# Substitutions in a helical minibinder against guanylate kinase

A tyrosine on a short strand of the target sat at the heart of the binding site, flanked by helices bearing leucine, valine, alanine and several basic residues. The target was guanylate kinase from an unclassified Candidatus Omnitrophota organism. All structures and binding effects described here were predicted by computation, and none was measured.

Target sequence: MDRKRTGRIKIIVISGPSGAGKTTLLKRIFLRRNIRSSFIKGISYTTRPRRRGEKDGRDYYFVDKKTFRSLIRKNFFLEYQKVLEDYYGTPKYFLNKGRLAGKDVVLCIDVKGGMYLKKNVKRDKIVTLFISAPTAEELSKRLRKRGDMAIVNKRIALAKKELQFVKVYDYLIINQNIKEALSLLEAVLVAERLRRDR

Starting binder sequence: MRPLTPVEREQARALIRIISQQIENLKAIRQGYLDLADRVRGSESEQNLRDIAELIGIRIRKHEALRATLYEMLAQ

Co-folded model of the target and the binder:
């Protein structure tokens, strides 16, 4: 089988705070046949305990710390990061799976992992998207109501802290409306794939 | 670089419309942060709000660059 496109796959990194709806966006966009035909979603390994409703091999591969460290020594991970007391890592084999299928690989990882990949992967082989929640309307509402300025100032500082990673990412999606955010996410993915094929 | 197929040309036009709407949405959001900054002029938060607006502005330019690439592909 001629797989000419397998050497030209891209890594798509999606990051953002959990309240931004990135998990929901990813679940929904992978329901679309045109997305599944061109992209695969990577699944991370983690040492944190499985939560109620999570499934091993779907949400994460759940392993203990001893196993995770063994995988590090075997050079198993494309990237890994420590978050609090737990590790998260992306297995390298998703790159091979993408190459064999002619599909780009979508990784939902934290910003430290995304920045690591952006530094270590060729520029034309990676696209990074940051998904954020809307805050401007909520802040405006609080100011109109003569809200506690200490609370408003804290919310503004938090919003800035969350958004400063935007300057190192390629695209920003502000998820105000899930339908519009899905359309933009799809548009960026498809456009970057069209660009890659030229 | 190969030209777009007729199907890909229609796809590119649809993507341009979606990206253009997002650019306008981001401009409105950016303006919202600037309006908030004006409302709190002189406070400790004014500069943080202007910094947020600048960060959004940087990403608007990236979306504009993607749209320009799609126009270039259609021109071939």

The 76-residue binder laid two helices across the site, with helix 2 covering that tyrosine, target Y171. Each mutant was made from the best design so far and compared with it. Residues numbered above 76 belong to the target.

## Q11->L

Q11->L was predicted to leave binding about the same. Glutamine and leucine both rested against target V190 from helix 1, so the more hydrophobic side chain found no new partner. The substitution was not kept.

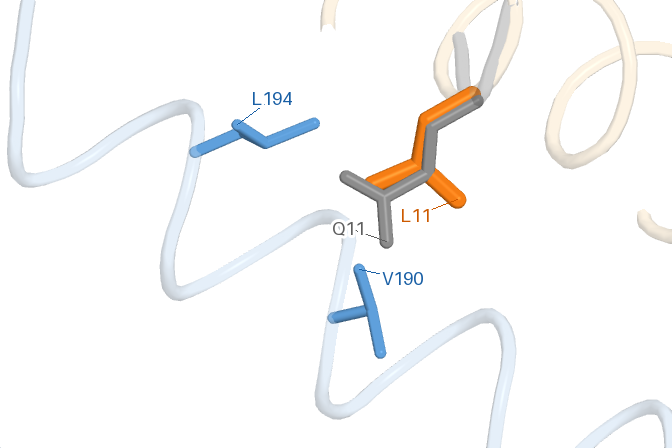
Q11->L beside target V190 and L194, with the old side chain in gray, the new one in orange and target residues in blue. The close-ups each come from a single predicted structure, whose polar contacts are dashed; only those that persist from model to model count as bonds in the text.

## L4->T

L4->T was predicted to improve binding. In the binder's N-terminal loop, leucine had lain against target R198, whereas threonine formed a hydrogen bond with it, as did binder Q76. A small polar side chain may have suited this arginine better than a hydrocarbon did. This mutant became the best design so far.

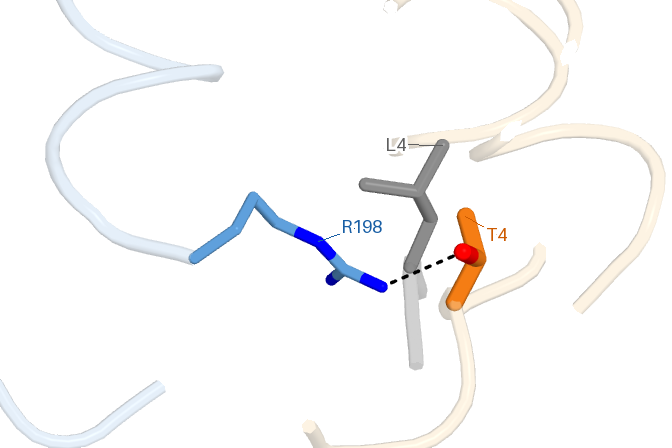
L4->T beside target R198.

## I29->L + K62->H

The calculation disfavored I29->L + K62->H. On helix 1, leucine kept isoleucine's contact with target I174 but lost Q176, and binder L26 also parted from I174. On helix 2, histidine met target D170 and Y171 as lysine had. Looser packing or the loss of positive charge near D170 could have been responsible, but the substitutions were not separated. Neither was kept.

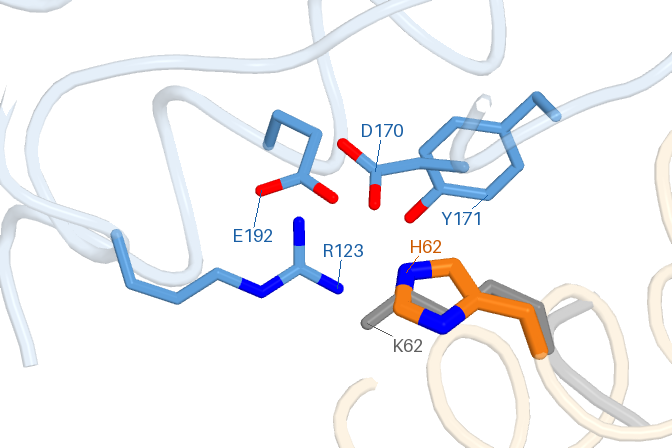
K62->H with target R123, D170, Y171 and E192.

## L36->R

L36->R was predicted to impair binding and was dropped. Leucine on helix 1 had fitted against target A136, L139 and S140, while arginine reached only L143. Binder R39 also lost its hydrogen bond to target S140. A long, positively charged side chain may have been hard to accommodate on a target helix that already carried basic residues.

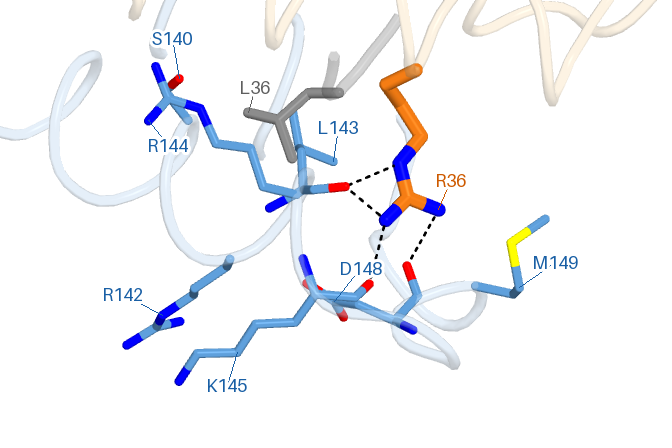
L36->R with target S140, R142, L143, R144, K145, D148 and M149.

## P3->Q + L15->M

Together, P3->Q + L15->M were predicted to diminish binding. The loop proline had only grazed target R198, and glutamine made no lasting contact. Methionine on helix 1 retained target A187 and V190 but lost leucine's contact with A191. It may have fitted that surface less well, although removing the proline could also have loosened the loop. The pair was set aside.

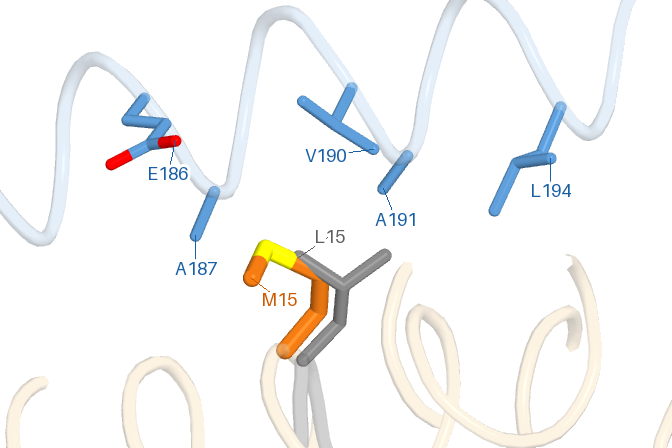
L15->M with target E186, A187, V190, A191 and L194.

## L66->K

L66->K was predicted to impair binding severely. Leucine on helix 2 had nestled among target Y171, V188, A191 and E192, whereas lysine only brushed Y171 and E192. The binder's N-terminal loop also lost its hold on target R198. The cost of burying a charge in this mostly nonpolar patch probably disturbed the wider interface, and leucine was retained.

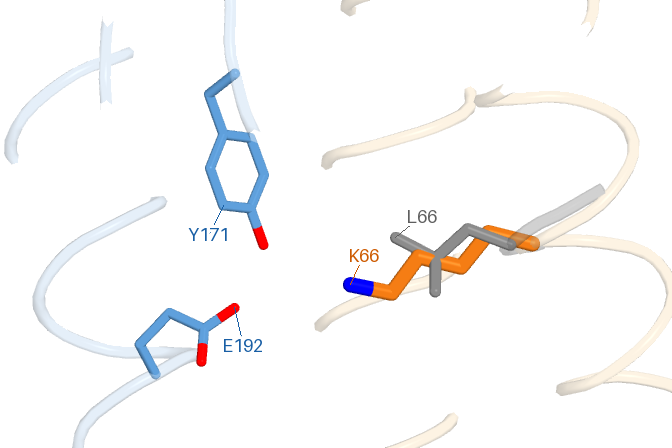
L66->K near target Y171 and E192, with the old binder overlaid on the new pose.

## L15->A + R59->G

L15->A + R59->G was predicted to boost binding. Alanine on helix 1 kept target A187 but gave up V190 and A191. On helix 2, arginine had touched target V166 and L172 and hydrogen-bonded to the backbone of Y169 and D170, while glycine scarcely reached the target.

These losses did not explain the gain. Less bulk may have let the helices settle more comfortably, but neither substitution could be credited alone. Both were carried forward with L4->T.

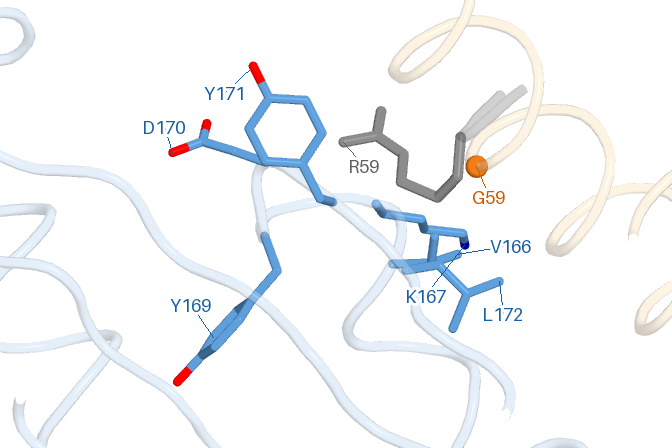
R59->G with target V166, K167, Y169, D170, Y171 and L172.

## V40->L

The calculation was indifferent to V40->L. Either side chain, near the end of helix 1, leaned on target L143. The longer leucine reached nothing further, and valine stayed.

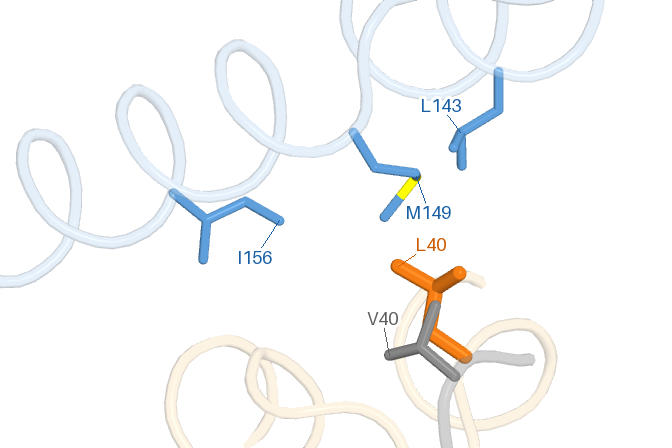
V40->L with target L143, M149 and I156.

## E44->W

Predicted binding was essentially unchanged by E44->W, which was not adopted. In the loop between the binder's helices, glutamate had both touched and hydrogen-bonded to target N153. Tryptophan preserved the contact without the bond, suggesting that this bond was dispensable or that the ring made up for it.

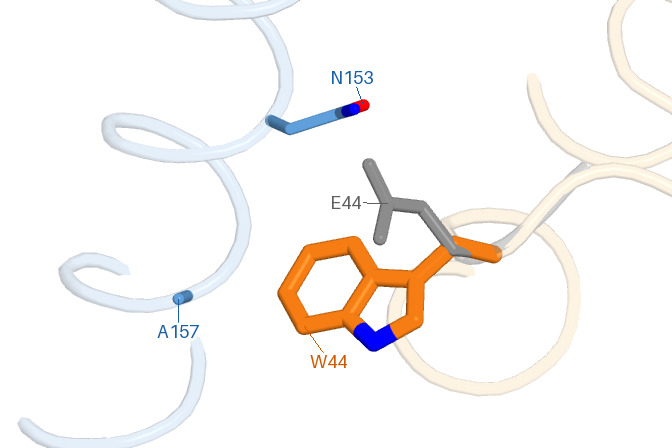
E44->W with target N153 and A157.

## Q22->G

Q22->G was favored by the calculation. Glutamine in the middle of helix 1 had lain against target L184, which glycine hardly touched, and no new contact accounted for the result. One possibility was that a polar amide had been poorly placed against the leucine, so that removing it relieved crowding or a desolvation cost. The substitution joined the best design so far.

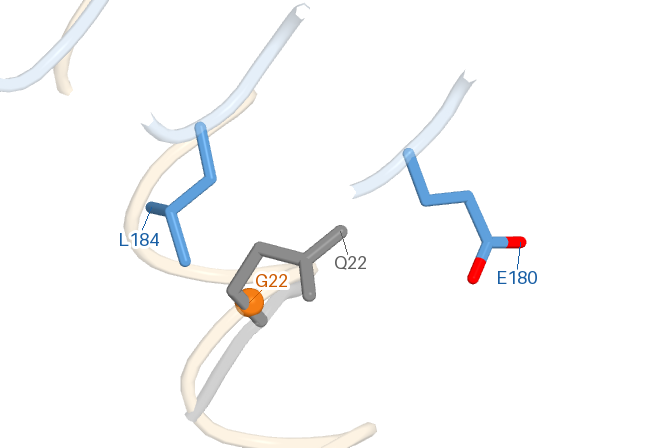
Q22->G with target E180 and L184.

## L36->V

L36->V made little difference to predicted binding and was not kept. Valine held on to target S140 but fell short of A136 and L139. Leucine's full reach therefore seemed unnecessary, which suggested that the earlier arginine had been penalized more for its charge or length than for lost packing.

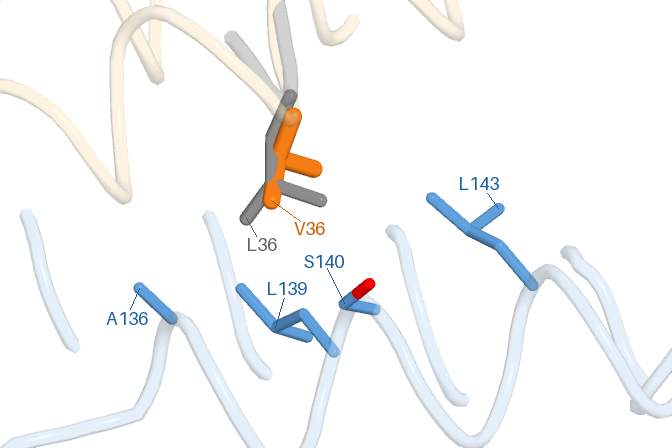
L36->V with target A136, L139, S140 and L143.

## D51->E + H63->Y

D51->E + H63->Y was neither favored nor disfavored by the calculation. Both positions lay on helix 2, where glutamate preserved aspartate's salt bridge to target K160. Tyrosine kept histidine's contacts with target Y171 and L184 and its hydrogen bond to the L172 backbone, and added packing against L172 and V188. The broader contact brought the pair no net advantage, and it was not retained.

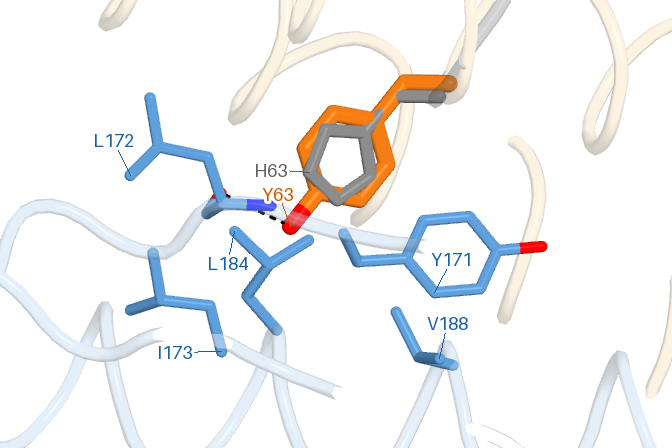
H63->Y with target Y171, L172, I173, L184 and V188.

## I18->N + I29->Q

With I18->N + I29->Q, binding was predicted to hold steady. On helix 1, asparagine kept target S183 but lost A187. Glutamine remained against target I174, reached T135, and hydrogen-bonded to Q176 and the A136 backbone. Binder Y33 meanwhile exchanged its bonds to T135 and A136 for one to the P134 backbone, so gains and losses may have cancelled. Both isoleucines stayed.

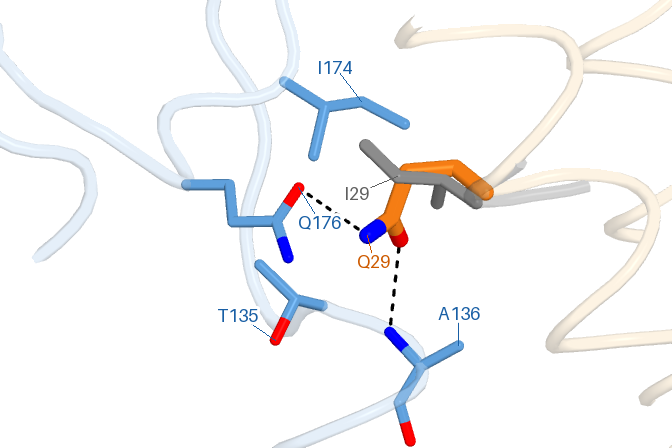
I29->Q with target T135, A136, I174 and Q176.

## L36->Q + I58->Y

L36->Q + I58->Y had no appreciable effect on predicted binding and was not carried forward. Glutamine kept target S140 and traded A136 and L139 for L143. On helix 2, tyrosine lay against target K167, which isoleucine had only skimmed. Unless the substitutions offset each other, position 36 tolerated a neutral polar side chain.

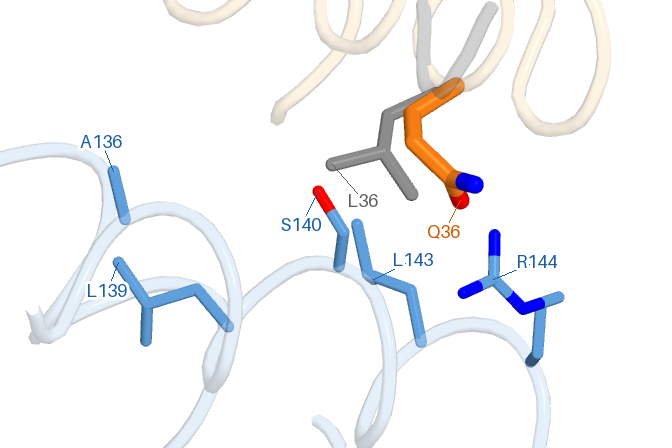
L36->Q with target A136, L139, S140, L143 and R144.

## N25->H + L66->Y

N25->H + L66->Y was predicted to diminish binding. Histidine on helix 1 lost asparagine's hydrogen bond to target E180 and touched Q176 instead. Tyrosine retained leucine's target partners Y171, V188 and A191, extended to E192 and R195, and formed hydrogen bonds with E192 and the V188 backbone. The ring may have crowded the patch, or the lost E180 bond may have outweighed the additions. Neither substitution was kept.

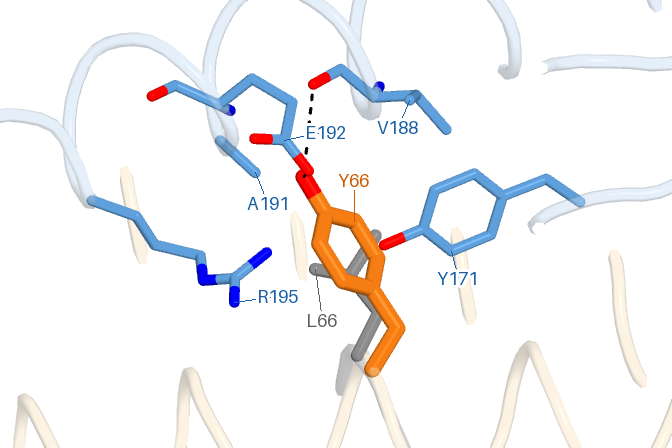
L66->Y with target Y171, V188, A191, E192 and R195.

## D51->G

The calculation treated D51->G as neutral. Glycine abolished the salt bridge to target K160, while neighboring binder I52 gained a contact with target L163. The bridge apparently contributed little, as is common for ion pairs that compete with water. Aspartate remained in place.

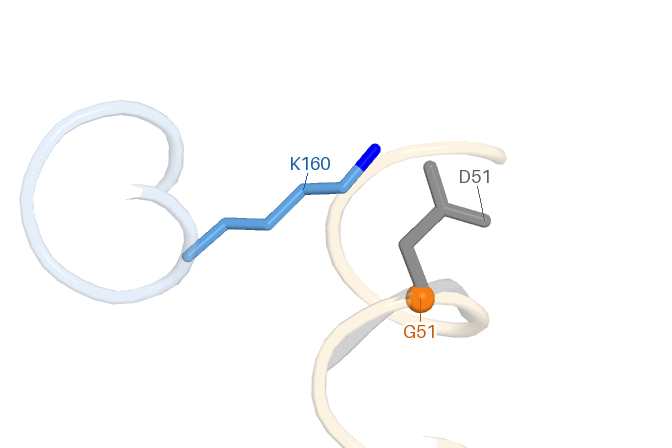
D51->G beside target K160.

## A12->L

A12->L was predicted neither to improve nor to impair binding. Leucine on helix 1 settled against target L194, which alanine had scarcely reached. Extra hydrophobic contact at this edge of the site seemed to offer little, and the substitution was not adopted.

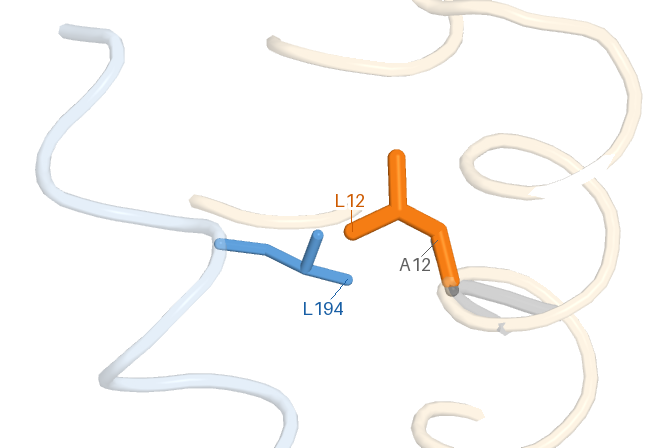
A12->L beside target L194.

## L4->T + L15->A + Q22->G + R59->G

The best design overall carried L4->T + L15->A + Q22->G + R59->G. It was predicted to bind far better than the starting design, and its interface was modelled with confidence.

Final binder sequence: MRPTTPVEREQARAAIRIISQGIENLKAIRQGYLDLADRVRGSESEQNLRDIAELIGIGIRKHEALRATLYEMLAQ

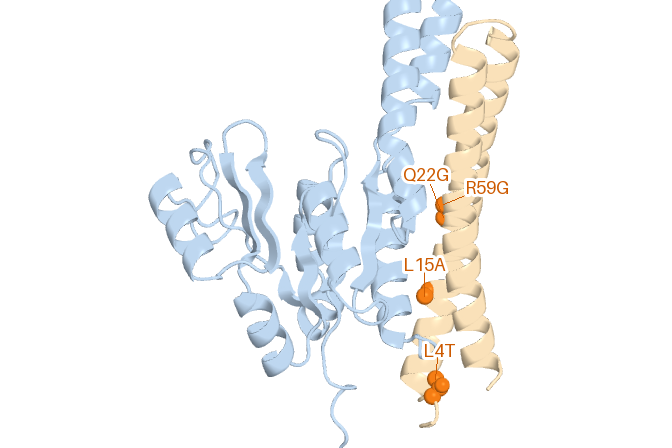
The whole final complex, with the target in pale blue, the binder in pale orange and side chains that differ from the start as orange spheres.

## What the predictions favored

The modelled interface centered on binder L66 and H63, on either side of target Y171. Position 66 was best served, among the residues tried, by leucine against target V188 and A191. At position 63, either histidine or tyrosine could pack on Y171 and bond to the L172 backbone. Binder K62 bonded to the nearby target backbone and N25 to target E180, and each was replaced only within a disfavored pair. Nonpolar binder residues covered much of the rest: L26, I29 and I56 at target I174, L49, I52 and L55 along the helix from I156 to K167, and L70 and M73 at A191 and L194. Most of these were never varied.

Around this core, the predictions favored smaller binder side chains: a hydrogen-bonding threonine at position 4, glycine at 22, and alanine at 15 together with glycine at 59. The T4 bond to target R198 was not among the final contacts, so its lasting role was uncertain. Added hydrophobicity at positions 11, 12, 40 and 44 brought no predicted benefit, and the salt bridge at 51 was dispensable. The clearest choices to avoid were positive charges on the target's nonpolar patches: arginine at binder position 36 and, above all, lysine at 66.